# Nanobody variants against a bacterial virulence factor domain-containing protein

Target, a virulence factor domain-containing protein: MAVYQVLYWRDIPAQVRVFGGSSGGRRPLSRPMPDWFQQEIDRVAMRDGLTGTDAYLDEWQWSGKQEWPGEEEEVEAVAEAVLKQLEDGYDRG

Starting nanobody (VHH), numbered sequentially along the chain: QLQLVESGGGLVQAGGSMRLSCAASRNVKGLIMGWHRQAPGKQRELVAKIITIVGFYADSVKGRFTISRDNTKNTVYLQMNSLKVEDTAVYYCAARDYGRPWGYWGQGTQVTVSS

Computed backbone of the complex, before any changes:
């Protein structure tokens, strides 16, 4: 069963990493969100005066590990599915 | 407008489990959803929030509570396991837009954990 985590800056996702059922020595697969998510992080950080401060760096956090509920176990397919759900669920207005 | 209605609260013995539900009056897919609680004489505190599919939890409930959502039913859930007397509170469903404070609140549902 695949497990994933999402890297957030405040409420904005920036990266997904997926853990396969690998033996030791394999790294998780990492994939960034589409570029506009980082652009949105940059916009909010500038708006709030956080750019270049420790406060900006303090807002980065990984989520807890989440189990992927589908039957798919291939890490690239899981990462793609998670990225799509995160993008579809983010309301830009 | 968005209306939120909690259900599922009541009396439960310590160590027990309970699931709260929050029915939304419209689609909440693009909103951050959360559960807050307020015990007598205490300030209201965030218990859990869900951003799209990812849950975040207060330290006091990590490993015991799980937030989830079913957007096809416009419903948010809080599964509470291994309940303690200190979990006794009124639990409120809440919603907010990204980058905004919590702006939509339910009326609350009482959860009472007895020893």

The structures and binding outcomes described here are computed predictions, with no measured affinities behind them.

## Lys49→His

Lys49→His reduces predicted binding relative to the starting design, which remains the reference until a variant improves on it. In the binder's CDR2, Lys49 forms a salt bridge with target Asp11. Histidine is shorter and mostly uncharged at neutral pH, so it probably cannot sustain that pairing, although the variant's placement on the target is uncertain.

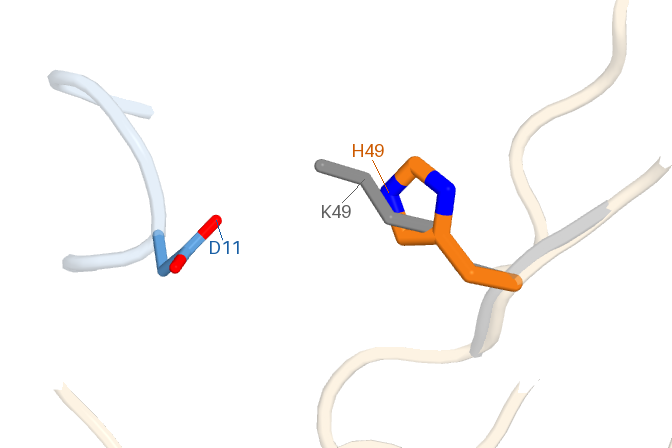
Lys49→His overlaid on the reference pose near target Asp11, with the old side chain gray, the new one orange and the target blue. These views use one predicted model apiece and draw its polar contacts as dashes; a bond that most other predictions lack is treated as absent in the text.

## Lys29→Arg

With Lys29→Arg, predicted binding is reduced. This CDR1 lysine only grazes target Asp88 and Gly89. Arginine keeps the positive charge but carries it on a broader group. The variant cannot be placed reliably, and the marginal original contacts do not explain the loss.

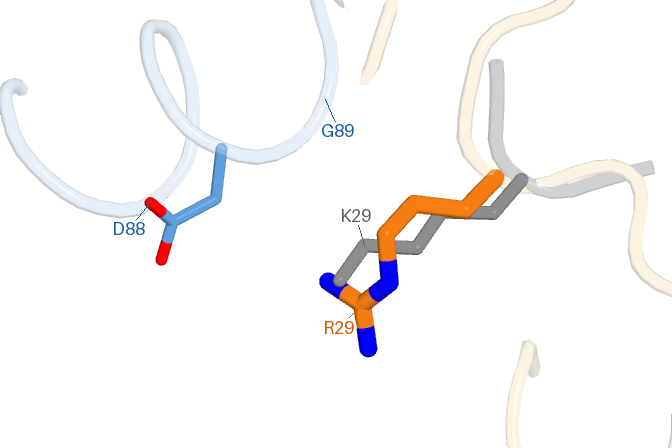
Lys29→Arg beside target Asp88 and Gly89.

## Phe56→Tyr

Phe56→Tyr lowers predicted binding. The CDR2 phenylalanine rests against target Tyr8 and Ser63. Tyrosine adds only a hydroxyl, which may be hard to accommodate there, but the new complex is too uncertain to confirm this.

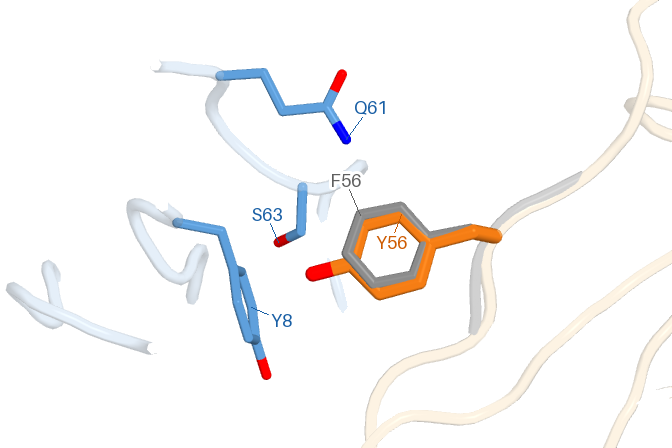
Phe56→Tyr overlaid on the reference pose, with target Tyr8, Gln61 and Ser63.

## Ile53→Ser/Phe56→Met/Gly99→Arg

Predicted binding is reduced for Ile53→Ser/Phe56→Met/Gly99→Arg. In the reference, Ile53 meets target Gln85, Phe56 meets target Tyr8 and Ser63, and Gly99 in CDR3 brushes target Asp11. The edits remove nonpolar bulk and an aromatic ring while adding a large cation. No dependable arrangement emerges, and their effects cannot be separated.

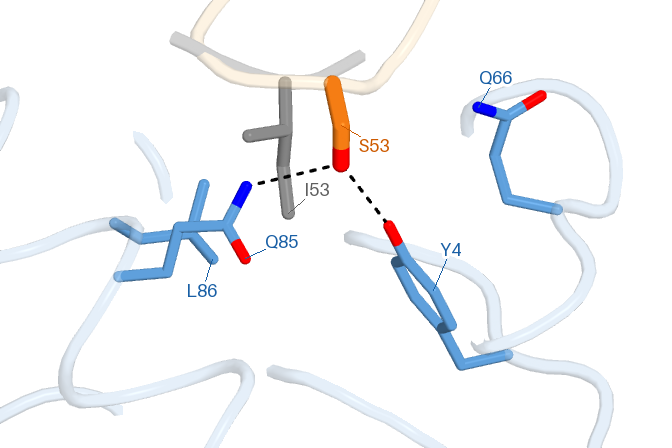
Ile53→Ser with target Tyr4, Gln66, Gln85 and Leu86.

## Ile53→Asp

The single edit Ile53→Asp reduces predicted binding. Binder Ile53 lies against Gln85 on a target helix. Replacing hydrocarbon with a carboxylate plausibly makes this contact costly to shield from water, though the aspartate's own contacts are unresolved.

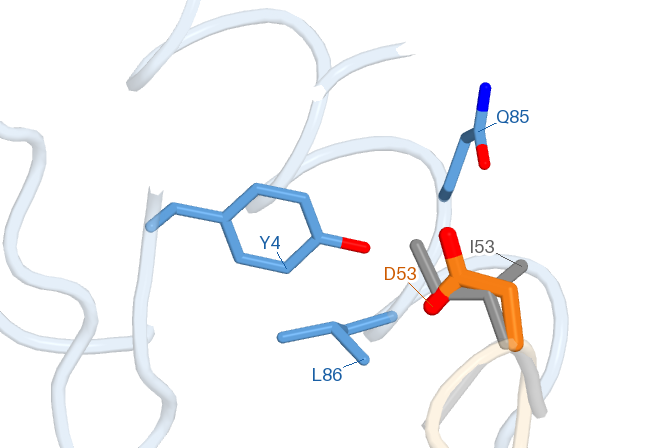
Ile53→Asp overlaid on the reference pose, with target Tyr4, Gln85 and Leu86.

## Gly30→Leu/Ile51→Leu/Tyr98→Val

Combining Gly30→Leu/Ile51→Leu/Tyr98→Val gives reduced predicted binding. Binder Gly30 skims target Gly89 and Asp91, Ile51 contacts target Tyr8 and Asp11, and Tyr98 contacts target Asp11 and Tyr90. Losing the ring at position 98 could matter, but all three CDRs change together and the resulting geometry is unreliable.

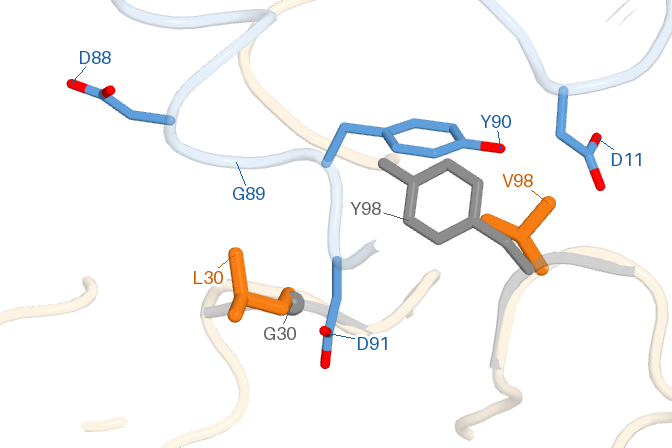
Tyr98→Val and Gly30→Leu overlaid on the reference pose, with target Asp11, Gly89, Tyr90 and Asp91.

## Thr52→Ile/Phe56→Ile/Tyr98→Pro

Thr52→Ile/Phe56→Ile/Tyr98→Pro reduces predicted binding. Binder Thr52 normally sits against target Leu86, while Phe56 and Tyr98 meet target Tyr8 and Tyr90, respectively. Both binder rings disappear, and proline constrains the CDR3 backbone. Without a trustworthy model of the complex, no single edit can be blamed.

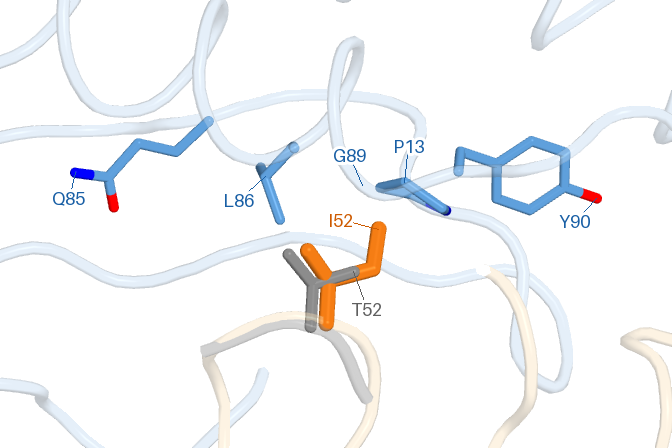
Thr52→Ile with target Pro13, Gln85, Leu86, Gly89 and Tyr90.

## Val54→Arg

For Val54→Arg, predicted binding falls. This CDR2 valine touches target Val6 and Tyr8, both strand residues, as well as target Gln66. A long, charged side chain seems ill suited to that largely nonpolar patch, although where the arginine would settle is unclear.

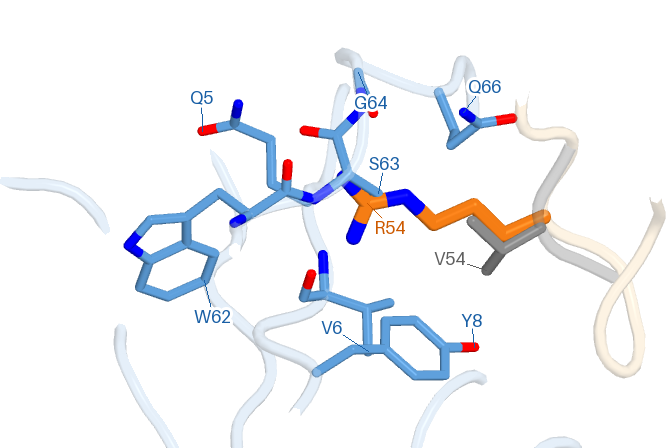
Val54→Arg overlaid on the reference pose, with target residues including Val6, Tyr8 and Gln66.

## Gly30→Ile/Ile32→Leu/Tyr98→Met

The variant Gly30→Ile/Ile32→Leu/Tyr98→Met shows reduced predicted binding. Binder Ile32 and Tyr98 both contact target Asp11, so two of its neighbours change shape as position 30 gains nonpolar bulk near target Asp91. Any of these could contribute, and the variant has no well-defined binding mode. The starting design remains the reference.

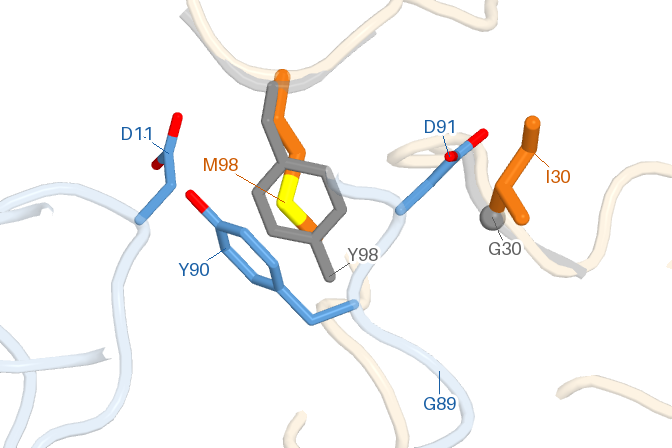
Tyr98→Met and Gly30→Ile overlaid on the reference pose, with target Asp11, Gly89, Tyr90 and Asp91.

## Val28→Ile/Gly30→Lys/Ile32→Val

With Val28→Ile/Gly30→Lys/Ile32→Val, predicted binding is greatly improved, and all three CDR1 edits pass into the new reference. Where glycine made only glancing contact, Lys30 lies against target Asp91, plausibly helped by their opposite charges. Position 28 has no persistent target contact before or after, and the shorter Val32 scarcely reaches target Asp11. Lys30 offers the most direct explanation, but this variant does not isolate it.

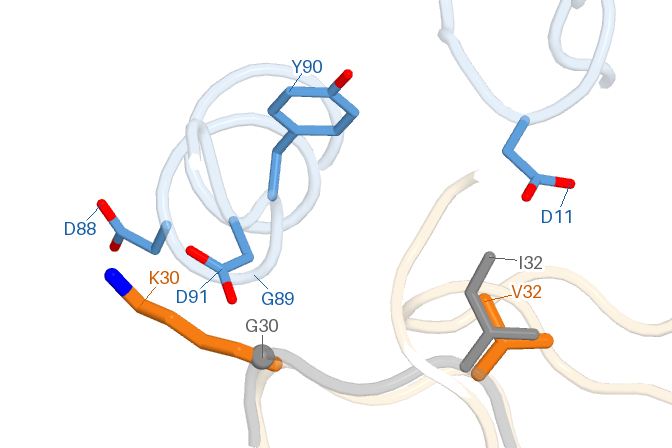
Gly30→Lys and Ile32→Val with target Asp11, Asp88, Gly89, Tyr90 and Asp91.

## Lys29→Arg/Thr52→Asn/Ile53→Val

Lys29→Arg/Thr52→Asn/Ile53→Val reduces predicted binding and is not retained. Binder Arg29 loses the lysine's contact with target Asp88. Asn52 stays against target Leu86 and adds a hydrogen bond to the backbone of target Gln85. Val53 keeps its contact with target Gln85 and its backbone hydrogen bond to target Gln66, but no longer reaches target Tyr4.

Elsewhere, binder Gly55 gains a backbone hydrogen bond with target Gly64, and Phe56 reaches target Trp62. Binder Asp97 is no longer close to the like-charged target Asp91, and Tyr98 loses its hydrogen bond to target Gly89. The losses apparently outweigh the gains, though the responsible edit is unknown.

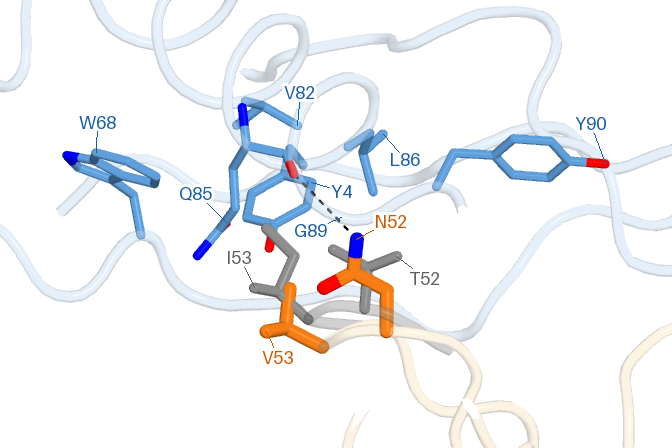
Ile53→Val and Thr52→Asn with target residues including Tyr4, Gln85 and Leu86.

## Val32→Ile

Val32→Ile improves predicted binding and is carried into the reference. Restoring the starting isoleucine turns a marginal touch on target Asp11 into a fuller contact, presumably through the reach of one extra carbon. This suggests that the earlier CDR1 gain comes from Lys30, Ile28 or both, and occurs despite the valine.

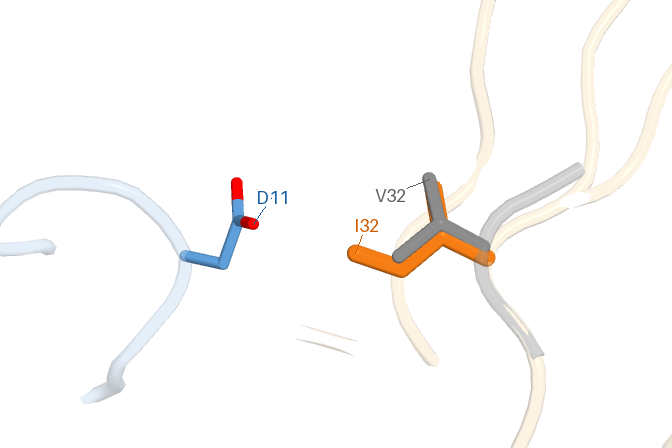
Val32→Ile beside target Asp11.

## Gly99→Phe

Predicted binding is reduced by Gly99→Phe, so the reference keeps glycine. Both residues form a backbone hydrogen bond to target Asp11, and phenylalanine adds contacts with target Asp11, Ile12, Val44 and Tyr90. Meanwhile, binder Tyr98 loses its hydrogen bond to target Gly89. The contacts do not clearly explain the result; CDR3 may depend on glycine's small size or backbone freedom.

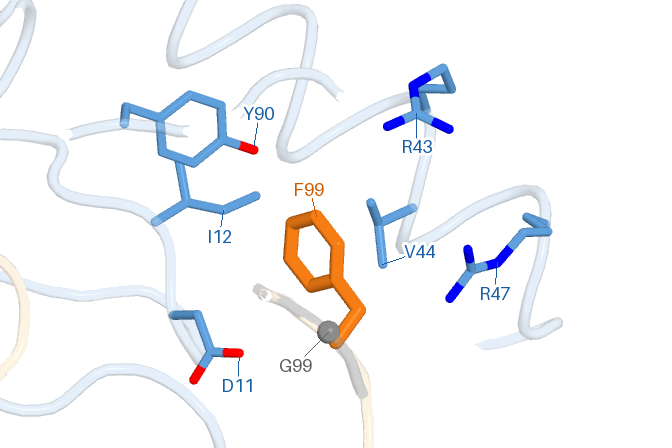
Gly99→Phe with target Asp11, Ile12, Arg43, Val44, Arg47 and Tyr90.

## Val54→Trp

Val54→Trp sharply reduces predicted binding, and valine stays. Binder Val54 fits against target Val6 and Tyr8, whereas the tryptophan variant cannot be positioned with any certainty. Since both arginine and the largely nonpolar tryptophan fare poorly here, limited space is a likelier common cause than charge.

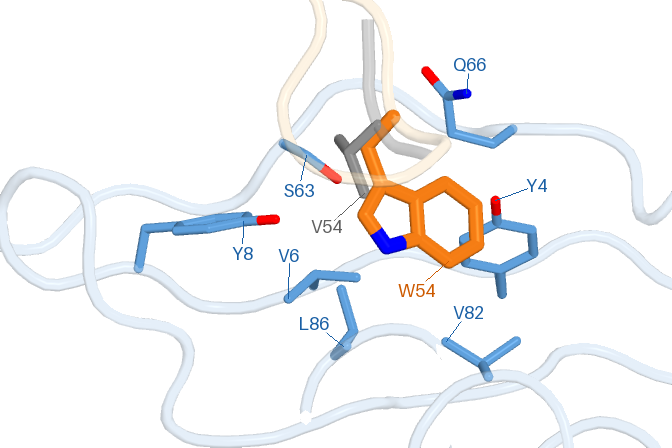
Val54→Trp overlaid on the reference pose, with target residues including Val6, Tyr8 and Gln66.

## Tyr98→Phe

With Tyr98→Phe, predicted binding is improved, and the variant becomes the reference. The CDR3 ring retains its contacts with target Asp11, Tyr90 and Asp91 while giving up the hydrogen bond to the backbone of target Gly89. That bond may not repay the cost of stripping water from the hydroxyl. Its loss is therefore a doubtful explanation for the earlier declines.

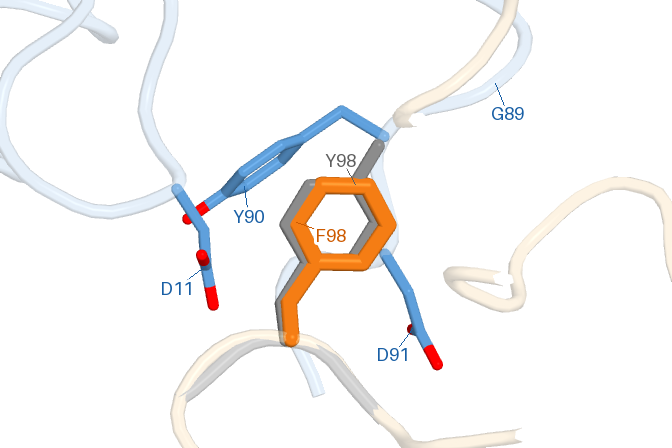
Tyr98→Phe with target Asp11, Gly89, Tyr90 and Asp91.

## Thr52→Gln

Thr52→Gln leaves predicted binding greatly reduced and is not kept. Glutamine preserves the contact with target Leu86, hydrogen-bonds to its backbone and reaches target Gly89, which binder Lys30 now also touches. However, binder Ile53 and Gly55 lose their backbone hydrogen bonds to target Gln66, and Phe56 loses target Gln61. The longer side chain seems to gain local contacts by displacing the rest of CDR2.

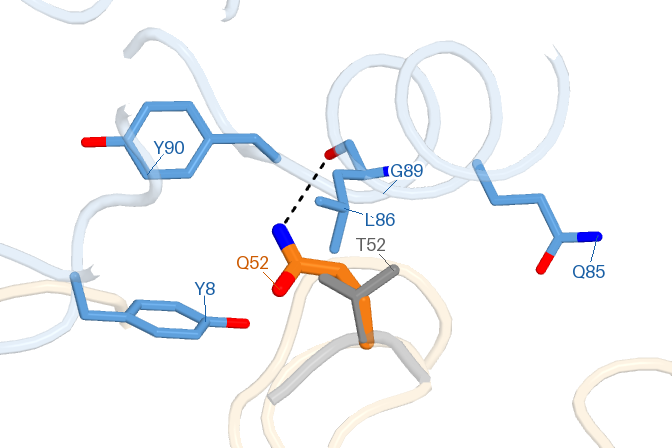
Thr52→Gln with target Tyr8, Gln85, Leu86, Gly89 and Tyr90.

## Val28→Ile/Gly30→Lys/Tyr98→Phe

The best design of the series carries these three net edits, and its predicted binding is greatly improved over the start.

Its sequence is: QLQLVESGGGLVQAGGSMRLSCAASRNIKKLIMGWHRQAPGKQRELVAKIITIVGFYADSVKGRFTISRDNTKNTVYLQMNSLKVEDTAVYYCAARDFGRPWGYWGQGTQVTVSS

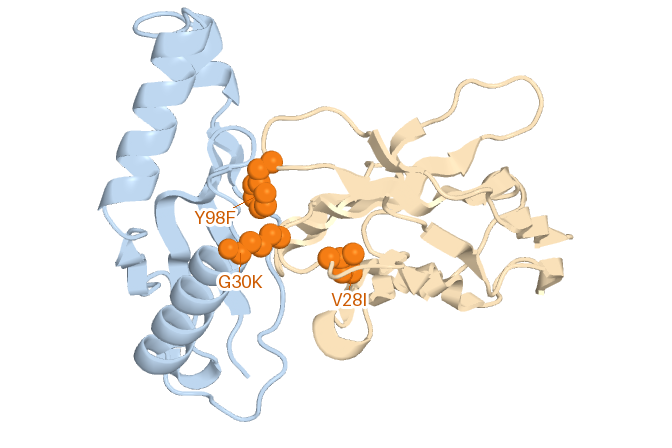
The whole final complex, with the target pale blue, the binder pale orange and the side chains of Val28→Ile/Gly30→Lys/Tyr98→Phe as orange spheres.

## What the predictions favor

In the confidently modelled final interface, CDR2 covers target strand and helix residues. The predictions favor compact Thr52 against target Leu86, nonpolar Ile53 against target Tyr4 and Gln85, and small Val54 against target Val6 and Tyr8. Binder Ile51 and Phe56 also meet target Tyr8, while the backbones of binder residues 53 and 55 hydrogen-bond to target Gln66.

Target Asp11 takes a salt bridge from binder Arg96, a backbone hydrogen bond from Gly99, and contacts from Ile32 and Phe98. Lysines at binder positions 29 and 30 complement target Asp88 and Asp91. Lysine is also preferred to histidine at binder position 49 in the starting design, although its salt bridge is not among the final contacts.

The predictions argue against bulk at binder positions 54 and 99, glutamine at 52, a carboxylate at 53, shortening Ile32, and ring hydroxyls at 56 or 98. They favor side chains that fit while preserving the surrounding loop contacts over those that simply add contacts of their own.